# A nanobody against GH24670: mutations across the binding loops

The target is GH24670, a protein from Drosophilinae, and the binder is a nanobody. Residues are numbered sequentially along each chain shown.

Target sequence: MSRYAYSDLILEAFIEFQRSMTMDEIVEYVAEMSDSSACEVRLQVDNTLTAAWLHGFVERDNDLYSLAQKVKRLPSDSNLAYR

Starting binder sequence, the first template: DVQLVESGGGLVQAGGSLRLSCAASGFTFSDFDGYWGRQAPGKGREWVSGIRSDGDRKAYASSVKGRFTISRDNAKNTLYLQMNNLKPEDTALYYCVKLEVVDEDGYRVWSFDYYWGQGTQVTVSS

Co-folded model of the target and the binder:
Amino acid sequence: MSRYAYSDLILEAFIEFQRSMTMDEIVEYVAEMSDSSACEVRLQVDNTLTAAWLHGFVERDNDLYSLAQKVKRLPSDSNLAYR
Amino acid sequence: DVQLVESGGGLVQAGGSLRLSCAASGFTFSDFDGYWGRQAPGKGREWVSGIRSDGDRKAYASSVKGRFTISRDNAKNTLYLQMNNLKPEDTALYYCVKLEVVDEDGYRVWSFDYYWGQGTQVTVSS
């Protein structure tokens, strides 16, 4: 759905670069990987990062974002137990 | 069943104020982040403000920062939005939103699923 746009690309940016990133750096990565302009993607990237920060998936220090360690875990077959 | 019931909307003159409430039930409200979203006529849904489950983090869209204040009362399972200095462009259907993490692979993919209430209409006349 369009309201989940770019969450996979945002996560991919953190995984690829393995460091804190600014909003601008994340927007540039998402724009490049989605073949879009920074202007086209910025609002949805901002929304997704804000939700991730509020939830605790990312930490924010000034304009720097990083993955919170608590969101990292190994893949689990327990996800197959639902339904 | 998850229920989010908004109230407090209405017709108000530009420069006026409204306070929206969202009564939540069917889940442990204090475990979840809360959001207000809105949809203006002929436009897509946009986020307005968010607040962490414990109330210690708050965020606002740039268009409402300084005018709107989000709060929550976890003892009452209620989310609030105080809207001051309202403008005609604030006219929209306002939704209480529960944010839930959709997790297929905890550290490799994360996304959010939004549970939207029915909405309460806010109309700001000039």

Structures and binding changes alike were computed by a model that scores predicted interfaces; nothing here was measured.

## 1. D103->V

The first candidate changed one residue in CDR3, the longest binding loop. In the template, binder D103 formed a salt bridge with target R73. The mutation replaced that acid with a small hydrophobic side chain.

Applied to this binder, D103->V was predicted to be neutral for binding the target, so the template stayed as it was. V103 packed against target F57 instead, and the backbone of binder W110 gained a hydrogen bond to target S7. The new hydrophobic contact probably made up for the lost salt bridge.

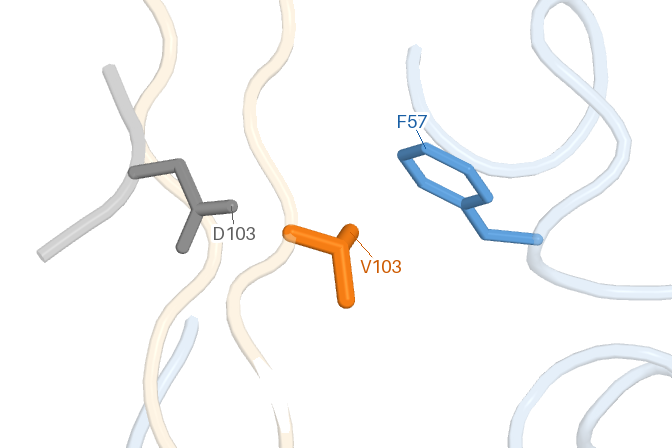
Close-up of D103->V beside target F57, with the old binder laid onto the new pose: old side chain gray, new one orange, target residue blue. Dashes in these pictures mark polar contacts in a single prediction; the text goes by what most predictions agree on, which may be fewer bonds.

## 2. G50->Y/K58->Y/Y107->F/S111->R

This candidate combined two CDR2 mutations with two in CDR3. All four template residues sat at the margins: G50 grazed target L54, K58 grazed W53 and L54, Y107 came near L11 and R73, and S111 lightly met S7.

The G50->Y/K58->Y/Y107->F/S111->R form of the binder was predicted to grip the target less tightly, and the template was kept. The model did not settle on a trustworthy pose, so no new contacts can be read. The much larger side chains at 50 and 111 may have crowded the interface, but the four mutations cannot be separated.

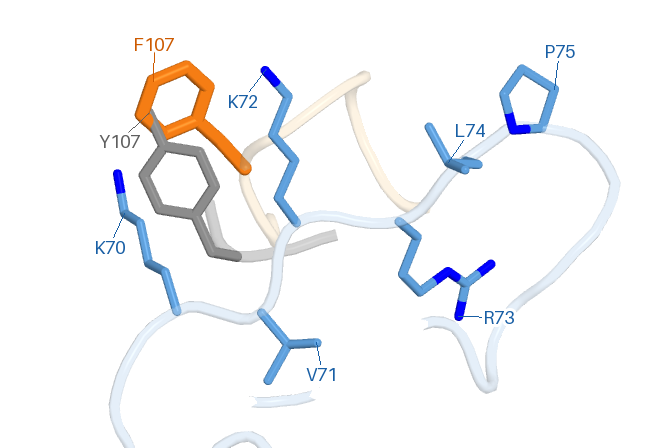
Close-up of Y107->F, with target residues K70, V71, K72, R73, L74 and P75 drawn.

## 3. L99->R/Y107->F/F112->I/Y114->I

All four of these mutations fell in CDR3. Binder F112 packed on target A51, A52, H55 and F57, and Y114 packed on target Y4. L99 only brushed A51, and Y107 lay near L11 and R73.

The predicted grip of the L99->R/Y107->F/F112->I/Y114->I variant on the target loosened, leaving the template in place. Again the modelled pose was too uncertain to interpret. One plausible cause is that isoleucine at 112 and 114 gave up two aromatic rings that had been packing on the target, although the other two mutations may also have contributed.

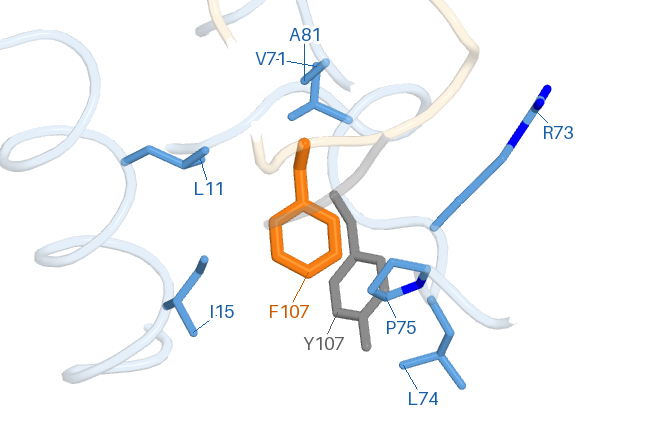
Close-up of Y107->F, with target residues L11, I15, V71, R73, L74, P75 and A81 drawn.

## 4. D103->N

This candidate returned to binder D103 and its salt bridge with target R73. Asparagine is close to aspartate in size but carries no charge.

With D103->N tried, binding to the target rose, per the model, and N103 was carried into the new template. The salt bridge disappeared and N103 made only slight contact with target F57. The W110 backbone gained a hydrogen bond to target S7, while binder Y114 lost its packing on Y4. These contacts do not clearly account for the gain, but they suggest that the charge at 103 was dispensable.

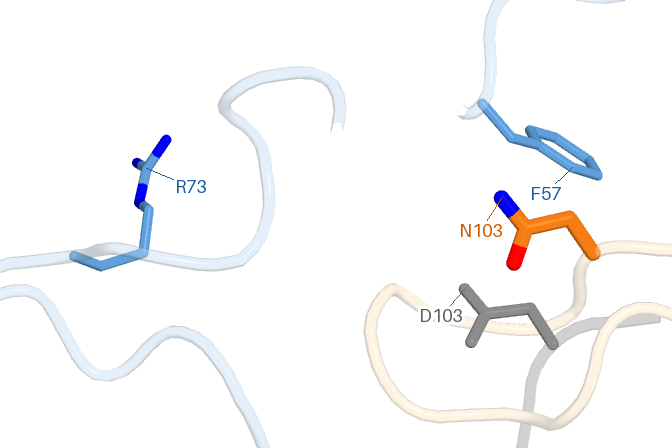
Close-up of D103->N, with target residues F57 and R73 drawn.

## 5. V102->T

Binder V102 is a CDR3 residue that had no steady contact with the target. Threonine is similar in size but more polar.

V102->T left predicted binding to the target unchanged, and the template kept its valine. T102 made no steady contact either, which fits a side chain that takes no direct part in the interface.

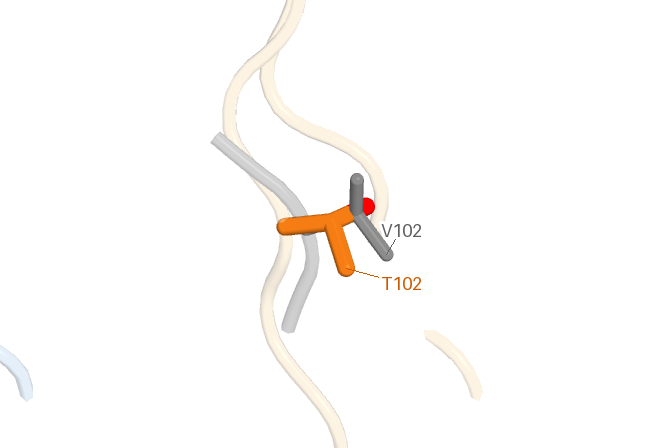
Close-up of V102->T, where no target residue is near enough to be drawn.

## 6. R57->K/V109->T

Binder R57, in CDR2, was heavily engaged: it hydrogen-bonded to the backbone of target W53, packed on W53 and L54, and formed a salt bridge with E59. V109, in CDR3, lightly touched target S7, D8 and L11.

Applied to this binder, R57->K/V109->T was predicted to be detrimental to binding the target, and the template was retained. No reliable pose emerged. Lysine keeps the positive charge but has fewer hydrogen-bonding groups than arginine, so it may have been a poorer substitute in so many roles. The pairing leaves V109->T as a possible contributor.

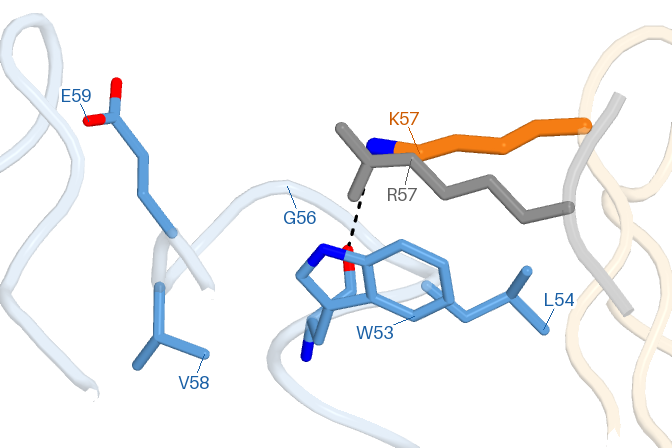
Close-up of R57->K, with target residues W53, L54, G56, V58 and E59 drawn.

## 7. R52->Y

Binder R52, also in CDR2, packed on target L54. This single mutation exchanged a long, flexible, charged side chain for a rigid aromatic one.

The R52->Y form of the binder was predicted to grip the target far less tightly, and R52 stayed in the template. The model offered no dependable pose, so the contacts cannot explain the drop. Tyrosine's rigid ring may simply have fitted poorly there.

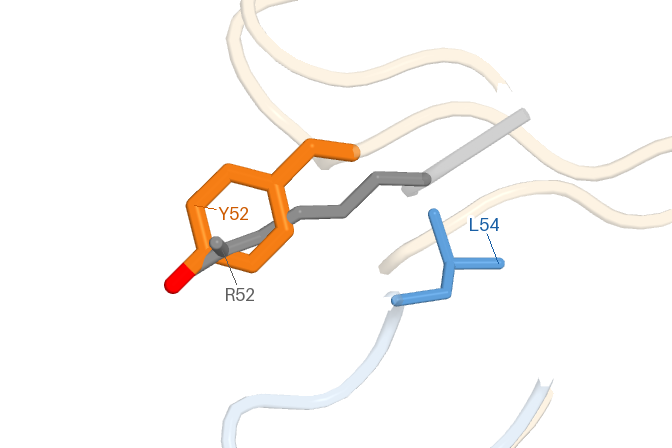
Close-up of R52->Y, with target residue L54 drawn.

## 8. L99->S/D105->G

In the template, binder L99 packed on target A51, while D105 had no steady contact. Both CDR3 mutations reduced side-chain size.

The predicted grip of the L99->S/D105->G variant on the target tightened, and both mutations entered the template. Neither new residue held a steady contact, but the pose shifted. Binder E104 formed a salt bridge with target K72 and D33 packed on H55; in exchange, V101 lost its packing on F57 and W110 its backbone hydrogen bond to S7. The smaller side chains may have let the loop settle differently, though their separate effects are unknown.

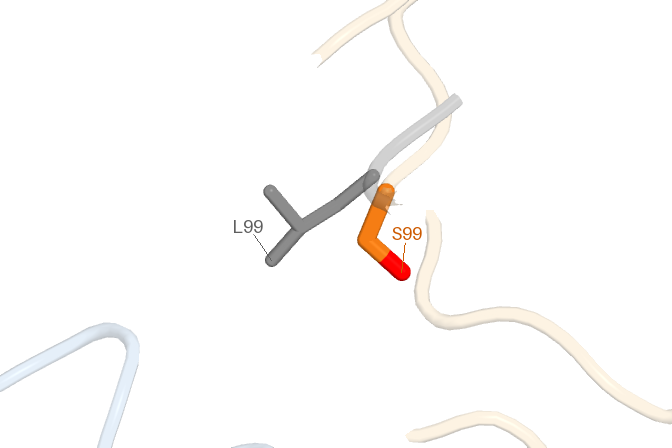
Close-up of L99->S, with the old binder laid onto the new pose and no target residue near enough to be drawn.

## 9. V102->T/D113->Y

Neither binder V102 nor D113, both in CDR3, had steady contact with the target. D113->Y replaced a small acid with a large aromatic residue.

With V102->T/D113->Y tried, binding to the target dropped sharply, per the model, so the template was unchanged. The pose could not be trusted. Because V102->T alone had been neutral in an earlier template, suspicion falls on D113->Y, whose added bulk may have disturbed the loop.

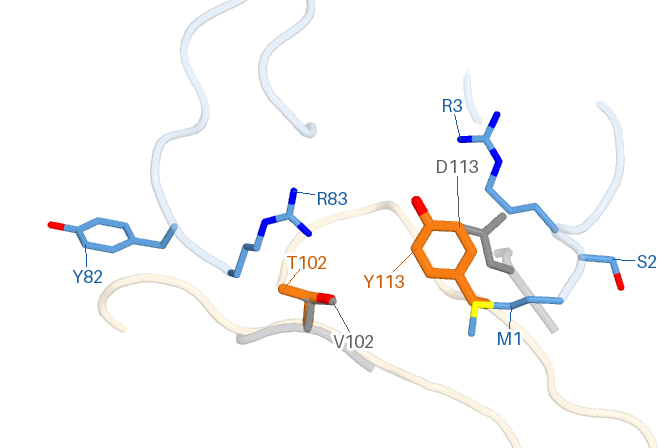
Close-up of V102->T and D113->Y, with target residues M1, S2, R3, Y82 and R83 drawn.

## 10. D33->R/R52->E

Binder D33, in CDR1, hydrogen-bonded to and packed on target H55. R52 packed on target L54. The two mutations reversed the charge at both positions.

D33->R/R52->E was predicted to weaken binding to the target severely, and the template was kept. No pose was clear enough to show replacement contacts. Swapping both charges may have upset the local balance, but the mutations were not tested apart.

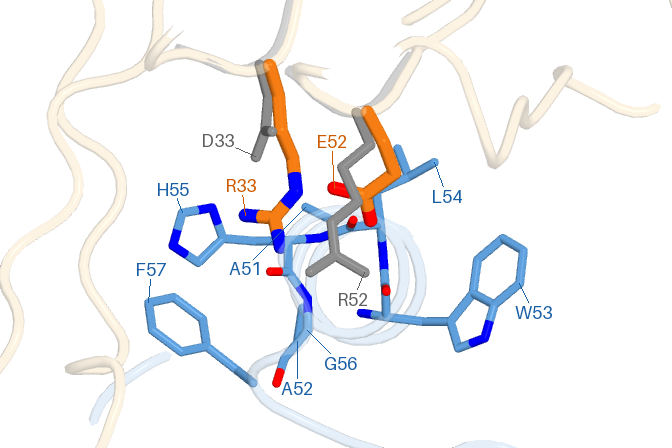
Close-up of D33->R and R52->E, with the variant laid onto the template's pose and target residues A51, A52, W53, L54, H55, G56 and F57 drawn.

## 11. A59->T/F112->Y

Binder A59, in CDR2, packed on target L54. F112 packed on target S7, T48, A51, A52 and F57. Tyrosine would keep the ring at 112 while adding a hydroxyl.

Applied to this binder, A59->T/F112->Y was predicted to be strongly detrimental to binding the target; the template did not change. The new arrangement was too uncertain to read. A polar hydroxyl may be unwelcome in the largely hydrophobic surroundings of F112, though A59->T could share the blame.

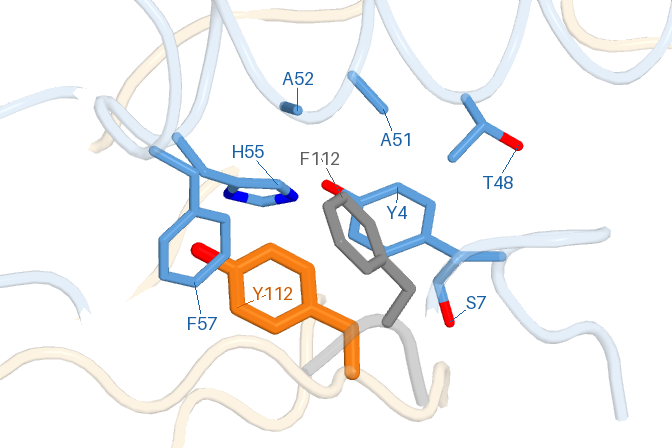
Close-up of F112->Y, with target residues Y4, S7, T48, A51, A52, H55 and F57 drawn.

## 12. D33->Y/Y107->R

D33 again brought its hydrogen bond and packing to target H55, while binder Y107 packed on target K70 and K72.

The D33->Y/Y107->R form of the binder was predicted to grip the target less tightly, so neither mutation was kept. Y33 packed on target L54 and H55, and S99 gained a hydrogen bond to H55. However, R107 now lay against target R83, and E104 lost its salt bridge with K72. Like charges at 107 and R83 probably repelled each other.

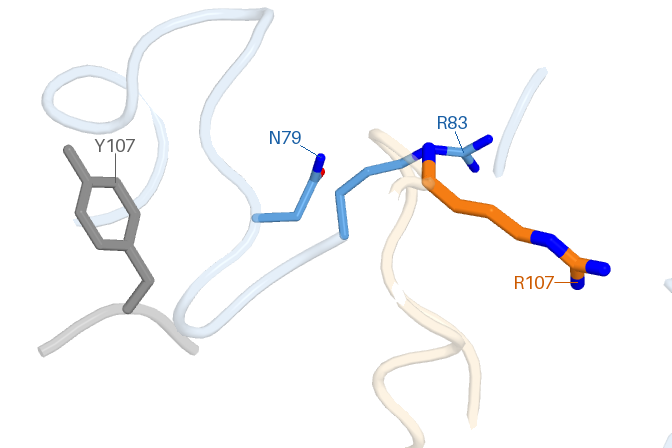
Close-up of Y107->R, with the old binder laid onto the new pose and target residues N79 and R83 drawn.

## 13. D33->H/G50->M/R108->S/Y114->F

Binder D33 engaged target H55, G50 grazed L54, and Y114 lightly touched M1 and A51. R108 did much more: its side chain hydrogen-bonded to the backbone of target H55, G56 and Q69 and packed on F57, while its backbone paired with that of K70 and K72.

The predicted grip of the D33->H/G50->M/R108->S/Y114->F variant on the target loosened greatly, and the template stood. Without a credible pose, the cause remains open. Serine is too short to replace arginine's reach, which may have mattered among the four changes.

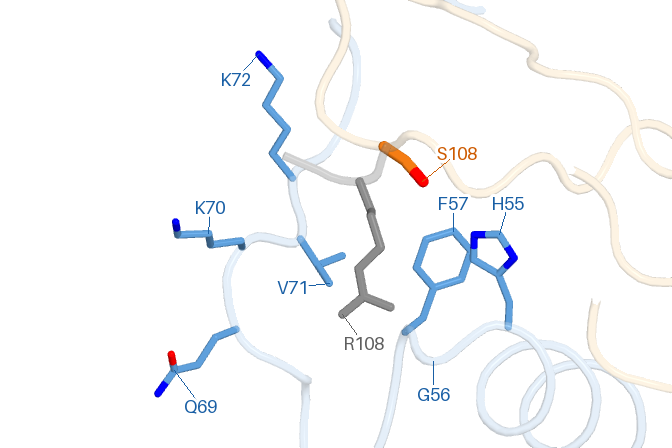
Close-up of R108->S, with the variant laid onto the template's pose and target residues H55, G56, F57, Q69, K70, V71 and K72 drawn.

## 14. D33->V/R52->N/E104->D/V109->T

Here binder D33 contacted target H55, R52 packed on L54, E104 held a salt bridge with K72, and V109 packed on L74.

With D33->V/R52->N/E104->D/V109->T tried, binding to the target rose, per the model, and all four mutations joined the template. V33 packed on target L54 and H55, N52 kept the L54 contact, D104 moved to Y4, and T109 only skimmed F57 and L80. S99 also gained a hydrogen bond to H55. Hydrophobic V33 suits L54, a likely help, but the gain belongs to the group.

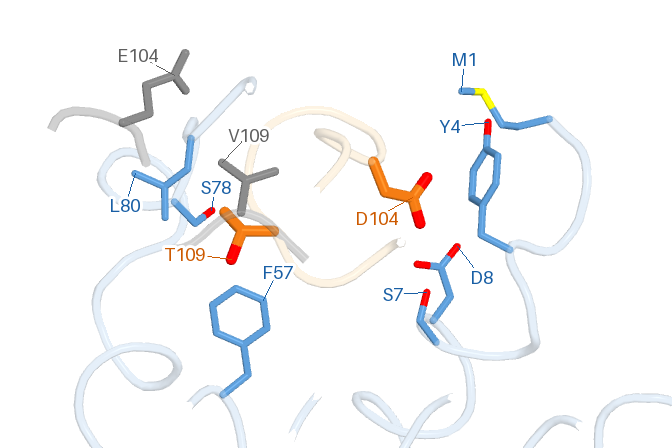
Close-up of E104->D and V109->T, with the old binder laid onto the new pose and target residues M1, Y4, S7, D8, F57, S78 and L80 drawn.

## 15. V101->A/Y114->E

Binder V101 packed on target H55 and F57, and Y114 just reached A51. Both are CDR3 residues.

V101->A/Y114->E was predicted to strengthen binding to the target, and the template took up both mutations. A101 kept both of its predecessor's contacts despite its smaller size. E114 hydrogen-bonded to and packed on target Y4, Y35 also gained a hydrogen bond to Y4, and W47 packed on R3 and T50. The new polar contacts with Y4 probably helped, though the pair was not separated.

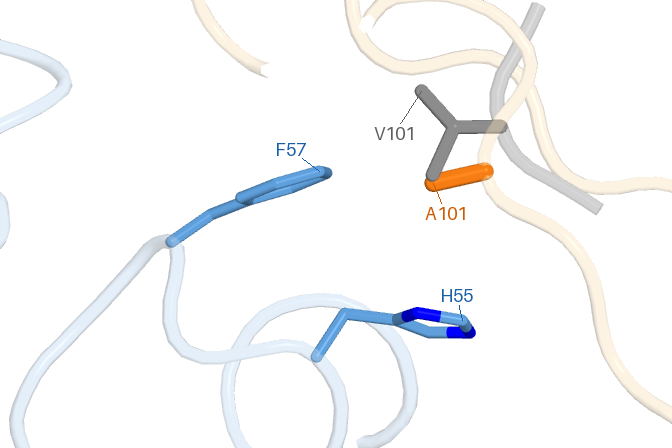
Close-up of V101->A, with target residues H55 and F57 drawn.

## 16. F32->Y/Y107->R

Binder F32, in CDR1, had no steady target contact, and Y107 now only grazed target L74.

Applied to this binder, F32->Y/Y107->R was predicted to be neutral for binding the target, so the template was left alone. Y32 hydrogen-bonded to and packed on target R83, while R107 found no steady partner. Elsewhere, Y35 lost its hydrogen bond to Y4 and F112 its packing on F57. The gains and losses may have roughly cancelled.

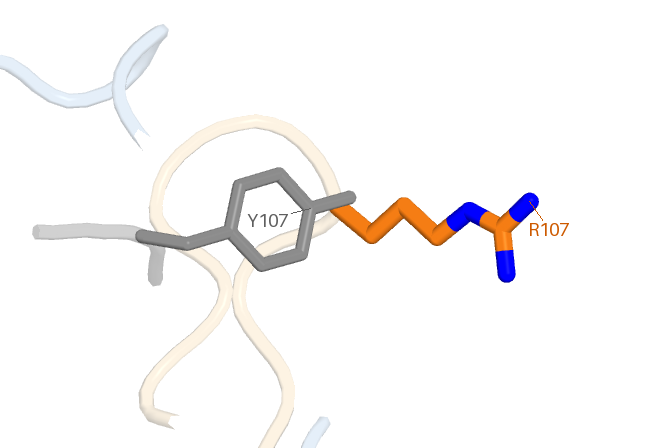
Close-up of Y107->R, with the old binder laid onto the new pose and no target residue near enough to be drawn.

## 17. Y35->D/R108->F

Binder Y35, in CDR1, hydrogen-bonded to target Y4 and packed on L54. By this stage R108 made only light contact with target D8 and L11.

The Y35->D/R108->F form of the binder was predicted to grip the target less tightly, and the template remained. D35 scarcely met L54 and lost the hydrogen bond to Y4, while F108 lightly touched S7 and D8. A small, charged aspartate is a poor match for hydrophobic L54, a likely part of the loss, but R108->F may have added to it.

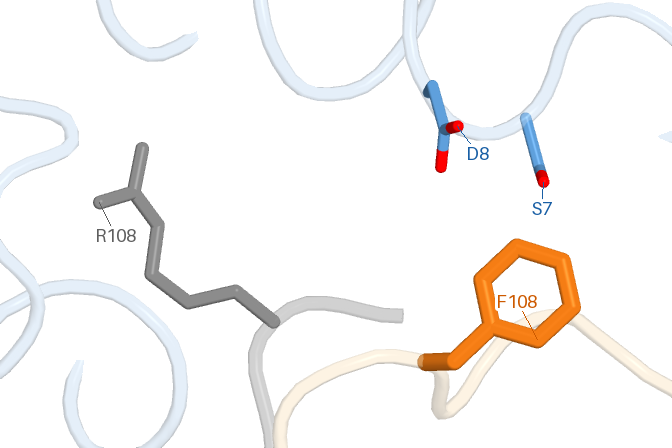
Close-up of R108->F, with the old binder laid onto the new pose and target residues S7 and D8 drawn.

## The best design

The best design was the template formed by candidate 15, predicted to bind far better than the starting binder.

Final binder sequence: DVQLVESGGGLVQAGGSLRLSCAASGFTFSDFVGYWGRQAPGKGREWVSGINSDGDRKAYASSVKGRFTISRDNAKNTLYLQMNNLKPEDTALYYCVKSEAVNDGGYRTWSFDEYWGQGTQVTVSS

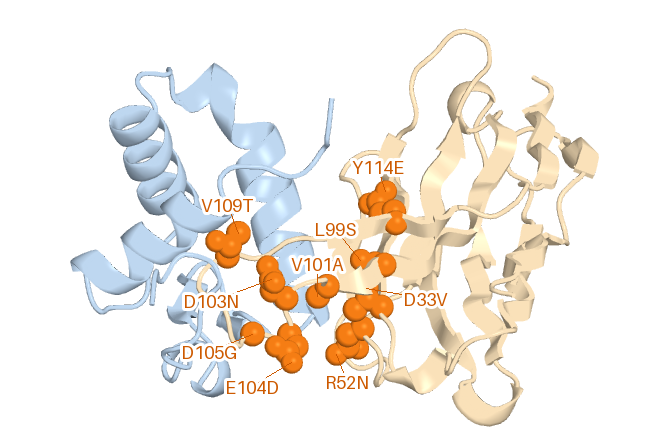
The whole final complex, with the target pale blue, the binder pale orange and the side chains that differ from the start shown as orange spheres.

## What this target wants from a binder

The predictions favor a hydrophobic center in CDR3. Binder W110 packs on target I10, L11, A52, F57 and L67, and F112 packs on A51, A52, H55 and F57. W110 was never mutated, so its importance is inferred from its contacts. At 112, isoleucine and tyrosine both appeared only in weaker combinations, which favors keeping phenylalanine. Beside them, a small alanine at 101 is enough to touch H55 and F57.

Around target L54, the predictions favor valine at 33, tyrosine at 35 and asparagine at 52. Tyrosine at 52 was strongly unfavorable by itself; glutamate there, and arginine, histidine or tyrosine at 33, failed only in combinations. Arginine at 57 deserves protection for its contacts with target W53 and E59. Lysine there came with a loss, and threonine at 109, its partner in that trial, later sat in an improved design.

At the edge, glutamate at 114 suits target Y4, and serine at 99 can hydrogen-bond to H55. Position 103 does not need its acid: asparagine alone improved the prediction, and valine was neutral. The things to avoid are a bulky residue at 52, probably one at 113, and positive charge facing the target's own arginines and lysines without an acidic partner. The combined mutations remain the least certain lessons and would be worth testing one at a time.